The target is the Tse2 ADP-ribosyltransferase toxin domain-containing protein from Gammaproteobacteria.

Target sequence: MFPKEFFIVPEELFRLGNSTSPKLSNVRQRDVDTTEINGIRVIIANGKGISVFDKEGINESPMTGWVWRFPPNTKPPVGLKMVQDKPHHYCISPMQNMPIDKFKGLLEEMALKATRVFKKEGKVV

Starting minibinder: QSLDERFDRIFNQFAFMWFGEATEELRRRFRELMREAMREKGLSLKEATKQAFSILWREWRAAQ

Predicted structure:
């Protein structure tokens, strides 16, 4: 039954990024819902977040890029959790509402826990 | 109302969201960053608030 919530990385997970970064802190408008409180943009903790995939999920992606890996049992920084919203897909999500700049900072820390493993070529017909 | 009282009100509103705590050391440092942002860089109150908390959080996080 989805969504499932985890406070560790529950299996090896993968992120497409570039040659130098898994690009976790590049938070796009579609990645999270936000509200503004007195000039501070605050992310709503509702399970949305930054996408990562298990092996099957990354292999099925049509995209190209450098693949970054999180080992099983990696501990996210305090304030982040893993939310599985469907098979093969997880979001790195805030545990509580937080300012977007705090979320980006925690994602930069999370990114240090990944290693670059290979370059994925796009699917060719 | 004094400038420090305004800064304290802003700090009280957001400190727990940023830090999970509201110590006097954090409060004093926030006031300093706000004054620097507004006097030396000419930022509005809202712009200064965003900058001050971002800087303070990075300082606080590095000390954890």
């Amino acid at each position: 039954m989805f969504p499932k919530e985890f406070f560790i990385v529950p299996e090896e997970l993968f992120r497409l990024g570039n040659s130098t970064s898994p690009k976790l802190s590049n938070v796009r408008q579609r990645d999270v819902d936000t509200t503004e409180i007195n000039g501070i943009r605050v992310i709503i903790a509702n399970g949305k977040g930054i996408s990562v995939f298990d092996k099957e999920g990354i292999n099925e992606s049509p995209m190209t890029g450098w693949v970054w890996r999180f080992p099983p049992n990696t501990k996210p920084p305090v304030g982040l959790k893993m939310v599985q919203d469907k098979p093969h897909h997880y979001c790195i999500s805030p545990m509580q509402n937080m300012p977007i700049d705090k979320f980006k900072g925690l994602l930069e820390e999370m990114a240090l826990k990944a290693t670059r493993v290979f370059k994925k070529e796009g699917k060719v017909v | 109302q004094s400038l420090d009282e305004r800064f304290d009100r802003i700090f009280n509103q957001f400190a727990f969201m940023w830090f999970g705590e509201a110590t006097e050391e954090l409060r004093r440092r926030f006031r300093e960053l706000m004054r620097e942002a507004m006097r030396e860089k000419g930022l509005s109150l809202k712009e200064a608030t965003k900058q001050a908390f971002s800087i303070l959080w990075r300082e606080w996080r590095a000390a954890q």

All structures and changes in binding described here are predicted, not measured.

Is predicted binding better after F14N, or not?

Result: Better, yes. In the binder's first helix, F14 lies against target I37, N38 and I40, while asparagine keeps only I40. Binder Q13 and M17 lose contact with target N38 and M98, but the third helix engages: binder F53 meets target I40, S54 meets target D101, and R58 forms a salt bridge with target E108. The smaller residue may let that helix settle closer. F14N joins the parent sequence.

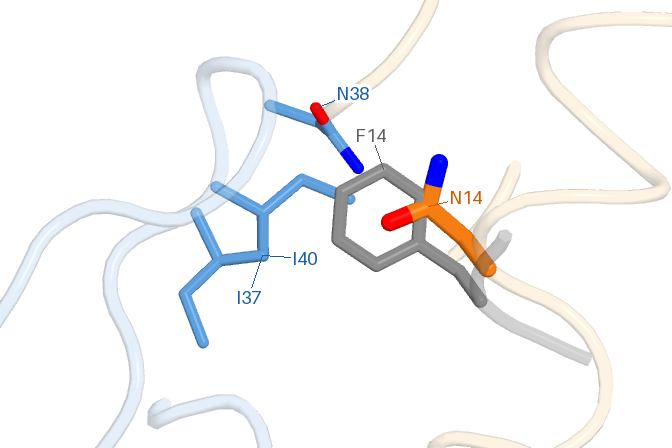
F14N with target I37, N38 and I40, showing the old side chain in gray, the new in orange and target residues in blue. The close-ups each come from a single predicted structure, whose polar contacts are dashed; the text counts only contacts that most of the models share.

Does K50H+S54L cost us anything in predicted binding?

Result: Yes, a great deal. In the binder's third helix, histidine at 50 only grazes target D101, as lysine does, and leucine at 54 loses most of serine's contact with it. A greasy side chain probably suits this carboxylate poorly, though the trial cannot separate the mutations.

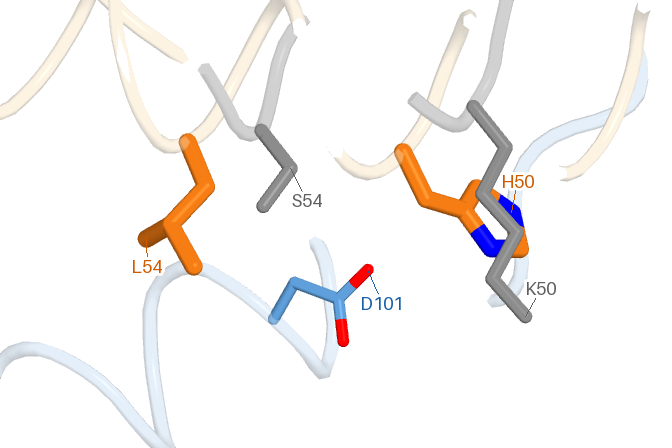
K50H+S54L with target D101.

Is M17G expected to harm or help the complex?

Result: It is predicted to be very harmful. M17, in the binder's first helix, rests against target V42 and P99, and its backbone hydrogen-bonds to target K102. With glycine, no reliable bound arrangement emerges, plausibly because it removes the hydrophobic side chain and loosens the helix.

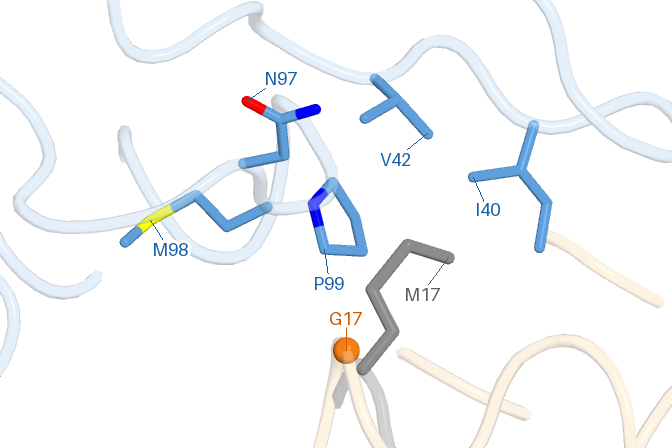
M17G with target I40, V42, N97, M98 and P99.

What, in brief, does S54D do to binding?

Result: Predicted binding is greatly reduced. Replacing the binder's neutral serine with aspartate puts a negative charge beside target D101. Repulsion likely outweighs a new salt bridge from binder K50 to the same residue.

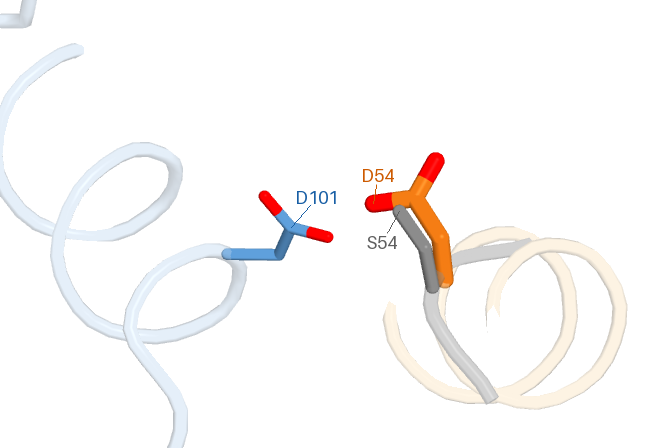
S54D with target D101.

Would M17V+F53L bind more tightly or more loosely than the parent sequence?

Result: Far more loosely, as modelled. Binder V17 keeps target P99 and the backbone bond to K102 but no longer reaches V42. Binder L53 still meets target I40, while N14 loses it. Valine may be too short, although either mutation could be responsible.

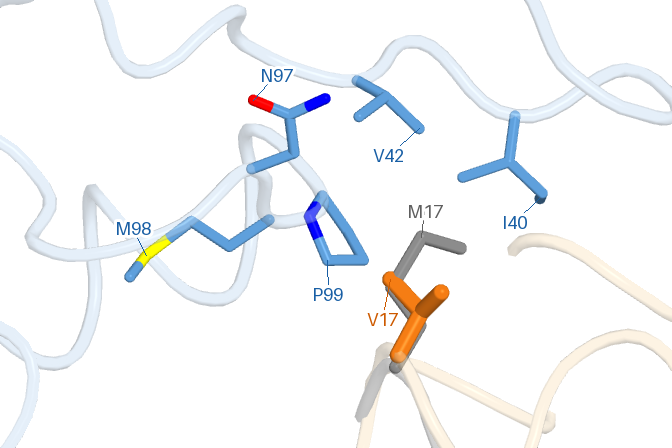
M17V with target I40, V42, N97, M98 and P99.

Is computed binding better after K50S+I55R, or not?

Result: Yes, it is better. Both lie in the binder's third helix. Position 50 trades a faint contact with target D101 for one with target G39, and neither residue at 55 touches the target consistently. Binder S54 gains a hydrogen bond to D101, so the benefit may be indirect, and neither mutation can be credited alone. Both join F14N in the parent sequence.

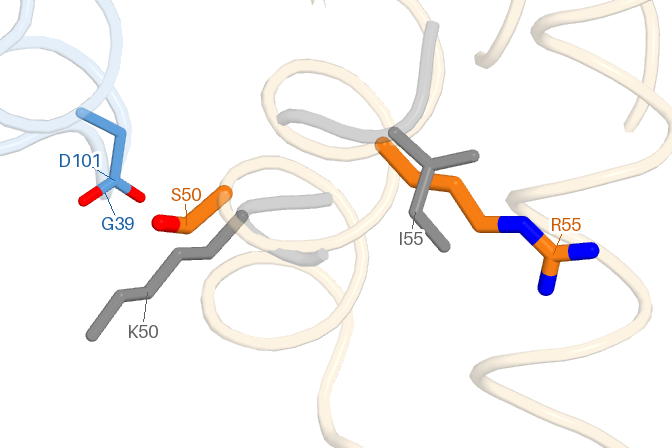
K50S+I55R with target G39 and D101.

Does R61A cost us any binding?

Result: Yes, much of the predicted binding is lost. R61, in the binder's third helix, lies against target E109 and forms a salt bridge with it. Alanine does neither. Binder M17 picks up target I40, apparently too little to replace the charge pair.

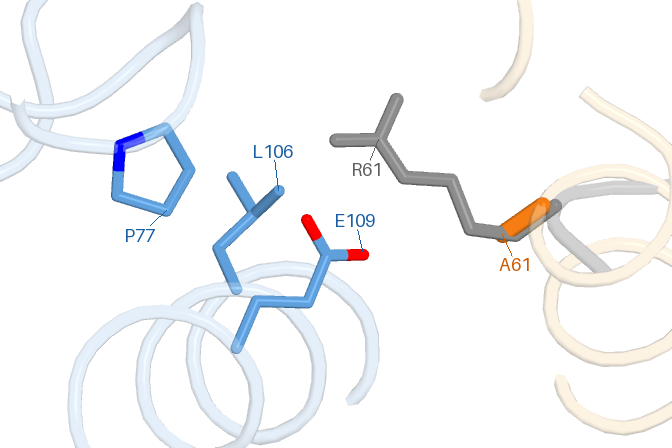
R61A with target P77, L106 and E109.

Is N14L+S54N harmful or helpful to the modelled complex?

Result: Harmful. Binder L14 touches target I37 as well as I40, N54 preserves the hydrogen bond to target D101, and Q13 gains target I37 and N38. However, binder M17 loses target P99 and F53 loses I40. As with phenylalanine, a hydrophobic residue at 14 may compete with F53, though S54N could also contribute.

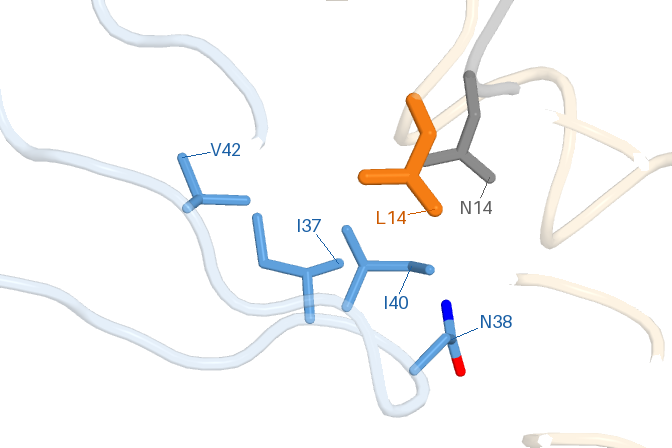
N14L with target I37, N38, I40 and V42.

What is the binding consequence of M17A?

Result: Sharply reduced binding is predicted. Alanine keeps the backbone hydrogen bond to target K102 but gives up V42 and P99, and binder N14 slips off target I40. Since alanine favors helices, the loss points to the packing of methionine's long side chain.

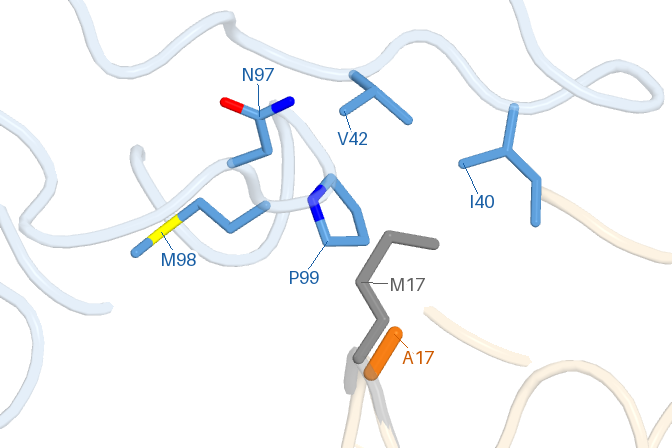
M17A with target I40, V42, N97, M98 and P99.

Could you tell me whether W18Y+S54L binds more tightly or more loosely than the parent sequence?

Result: Much more loosely, by prediction. W18, in the binder's first helix, spans target P99, D101 and K102, whereas tyrosine keeps only P99 and the backbone bond to K102. Binder L54 touches D101 without serine's hydrogen bond, and binder K46 and T49 lose target G39 and I40. Both the smaller ring and the missing serine hydroxyl may matter.

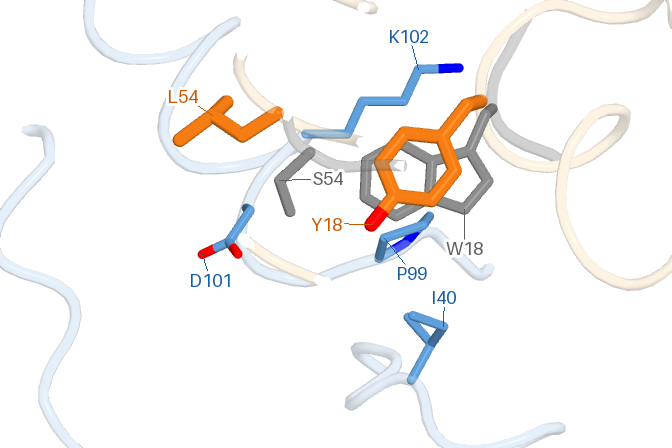
W18Y+S54L with target I40, P99, D101 and K102.

Is predicted binding better after R9Q+R39N, or not?

Result: Not better; about unchanged. These positions in the binder's first and second helices make no lasting target contact before or after, which probably explains why their charges are dispensable. The parent sequence stays as it is.

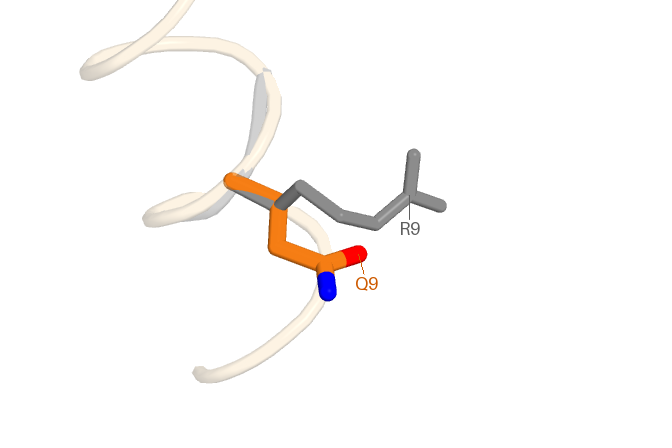
R9Q, with no target residue near enough to draw.

Does T49N+S54K cost us anything in computed binding?

Result: Yes, binding is lost. In the binder's third helix, position 49 exchanges packing against target I40 for a hydrogen bond to the backbone of target N38. Binder K54 touches target D101 but, despite its opposite charge, replaces serine's hydrogen bond with no salt bridge. Binder K46 leaves target G39 to pair with E36, and binder N14 and F53 both lose I40. The new polar contacts seem a poor trade for that packing.

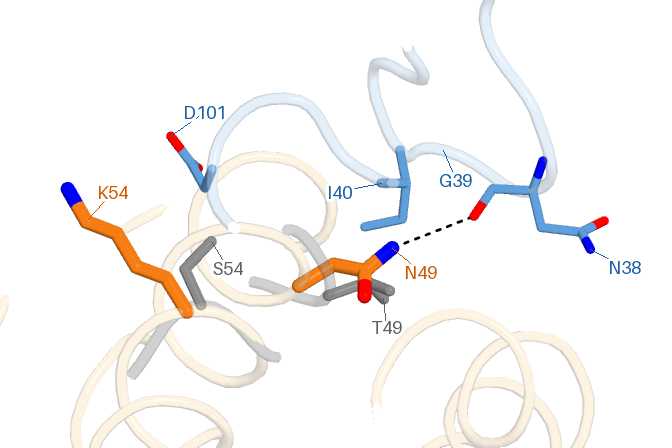
T49N+S54K with target N38, G39, I40 and D101.

Is W18Q harmful or helpful to the predicted complex?

Result: Very harmful. The binder can no longer be placed on the target with any certainty. Glutamine presumably cannot replace the broad ring that covers target P99, D101 and K102.

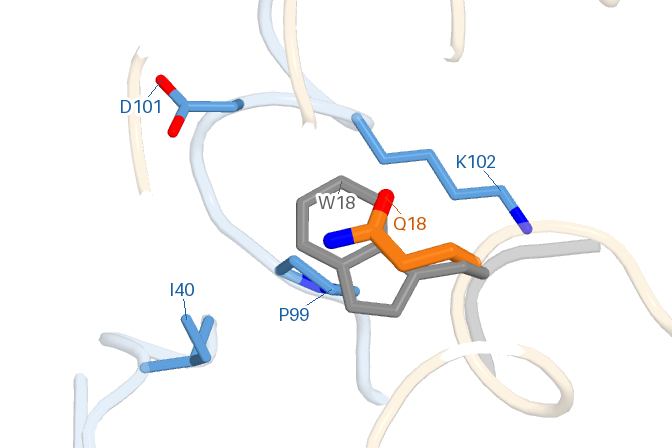
W18Q with target I40, P99, D101 and K102.

How would you sum up the effect of R61Q on binding?

Result: Predicted binding falls steeply, and no dependable complex is found. Glutamine is polar but shorter than arginine and uncharged. Taken with R61A, this suggests that target E109 needs a positive partner within reach.

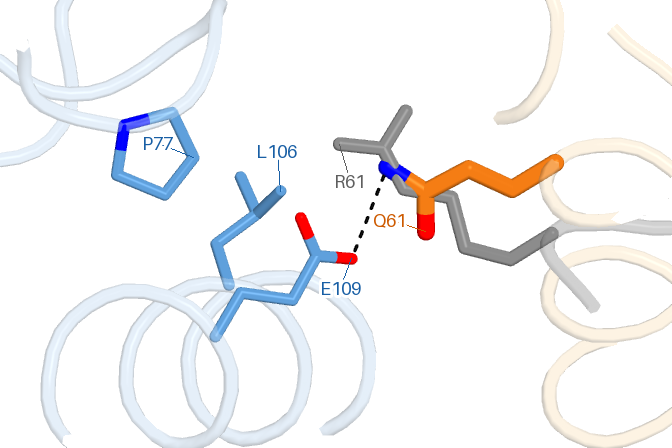
R61Q with target P77, L106 and E109.

Is M17L+F53K expected to bind more tightly or more loosely than the parent sequence?

Result: Far more loosely, in the prediction. The binder sits differently, and neither new residue holds a stable contact: position 17 loses target V42, P99 and K102, and position 53 loses target I40. A charge beside that isoleucine, or leucine's branched shape, could be the cause.

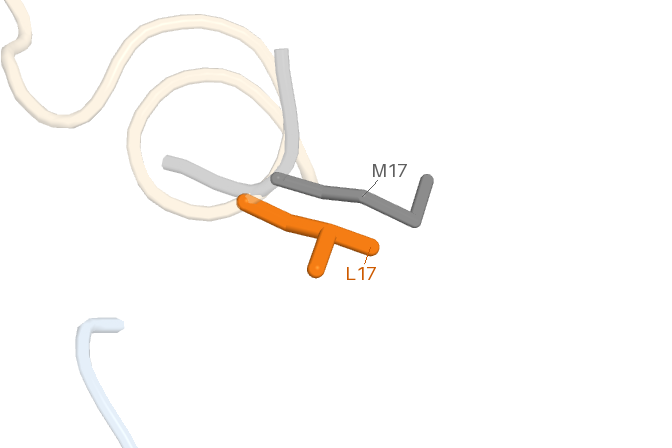
M17L, with the old binder laid onto the new pose and no target residue near enough to draw.

Is modelled binding better after Q13V+F53S, or not?

Result: No, it is far worse. In the parent sequence, Q13 of the first helix only brushes target N38, while F53 covers target I40. Losing the ring is the likelier cause, but the mutations come together and the variant's placement is too uncertain to confirm it.

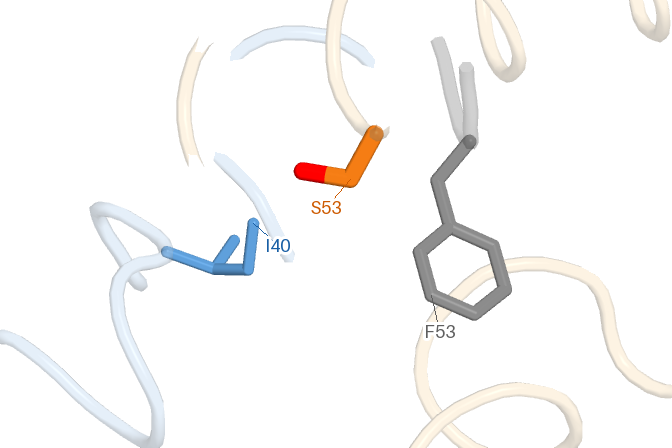
F53S with target I40.

Does N14Q+T49Q cost us any predicted binding?

Result: Yes, it weakens. Binder Q14 leaves target I40 to hydrogen-bond with the backbone of I37, and binder Q49 only skims target N38 and I40. Binder F53 also loses I40, while K46 gains a salt bridge to target E36. The longer side chains appear to disturb the fit around I40.

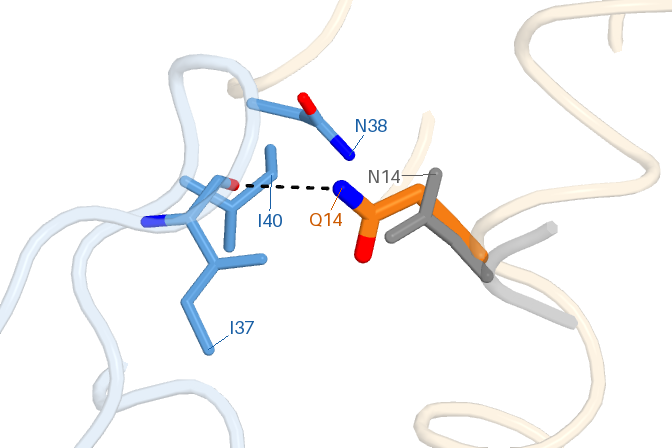
N14Q with target I37, N38 and I40.

Is K46R harmful or helpful to the computed complex?

Result: Neither; it is roughly neutral. In the binder's third helix, arginine keeps lysine's contact with target G39 and adds a salt bridge to target E36, while binder M17 gains target I40. The contacts do not explain the lack of benefit. The mutation is not kept.

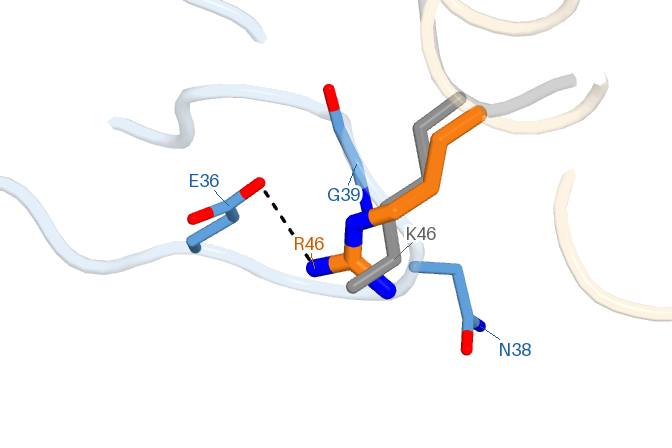
K46R with target E36, N38 and G39.

The best design overall carries F14N+K50S+I55R and is predicted to bind far better than the start, with a confidently modelled interface.

Final sequence: QSLDERFDRIFNQNAFMWFGEATEELRRRFRELMREAMREKGLSLKEATSQAFSRLWREWRAAQ

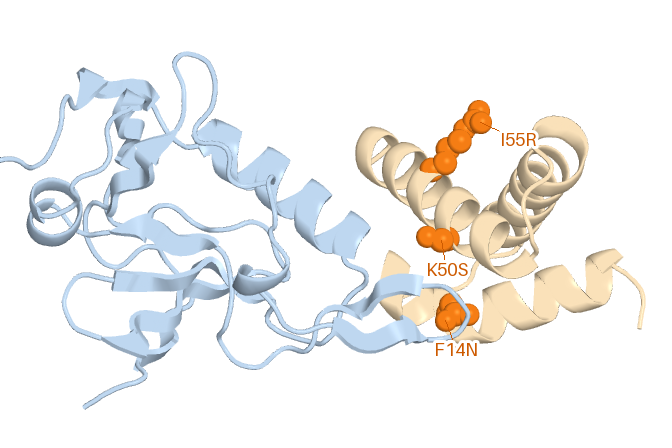
The final complex, with the target pale blue, the binder pale orange and side chains that differ from the start as orange spheres.

What does this target want from a binder?

The predictions favor a long hydrophobic methionine at binder position 17 against target V42 and P99, a broad tryptophan at 18 across target P99, D101 and K102, and a positive arginine at 61 paired with target E109. Binder W57 also covers target K102, G105 and L106, though no trial tests it.

Around target I40, they favor the binder's compact N14 and T49 with aromatic F53, although 49 and 53 change only alongside other mutations. Beside target D101, they favor a small, neutral hydrogen-bond donor, binder S54, whose bond appears with K50S+I55R.

They argue against shortening binder residues 17 and 18, neutralizing 61, placing a negative charge beside target D101, or trading the packing around target I40 for polar contacts nearby.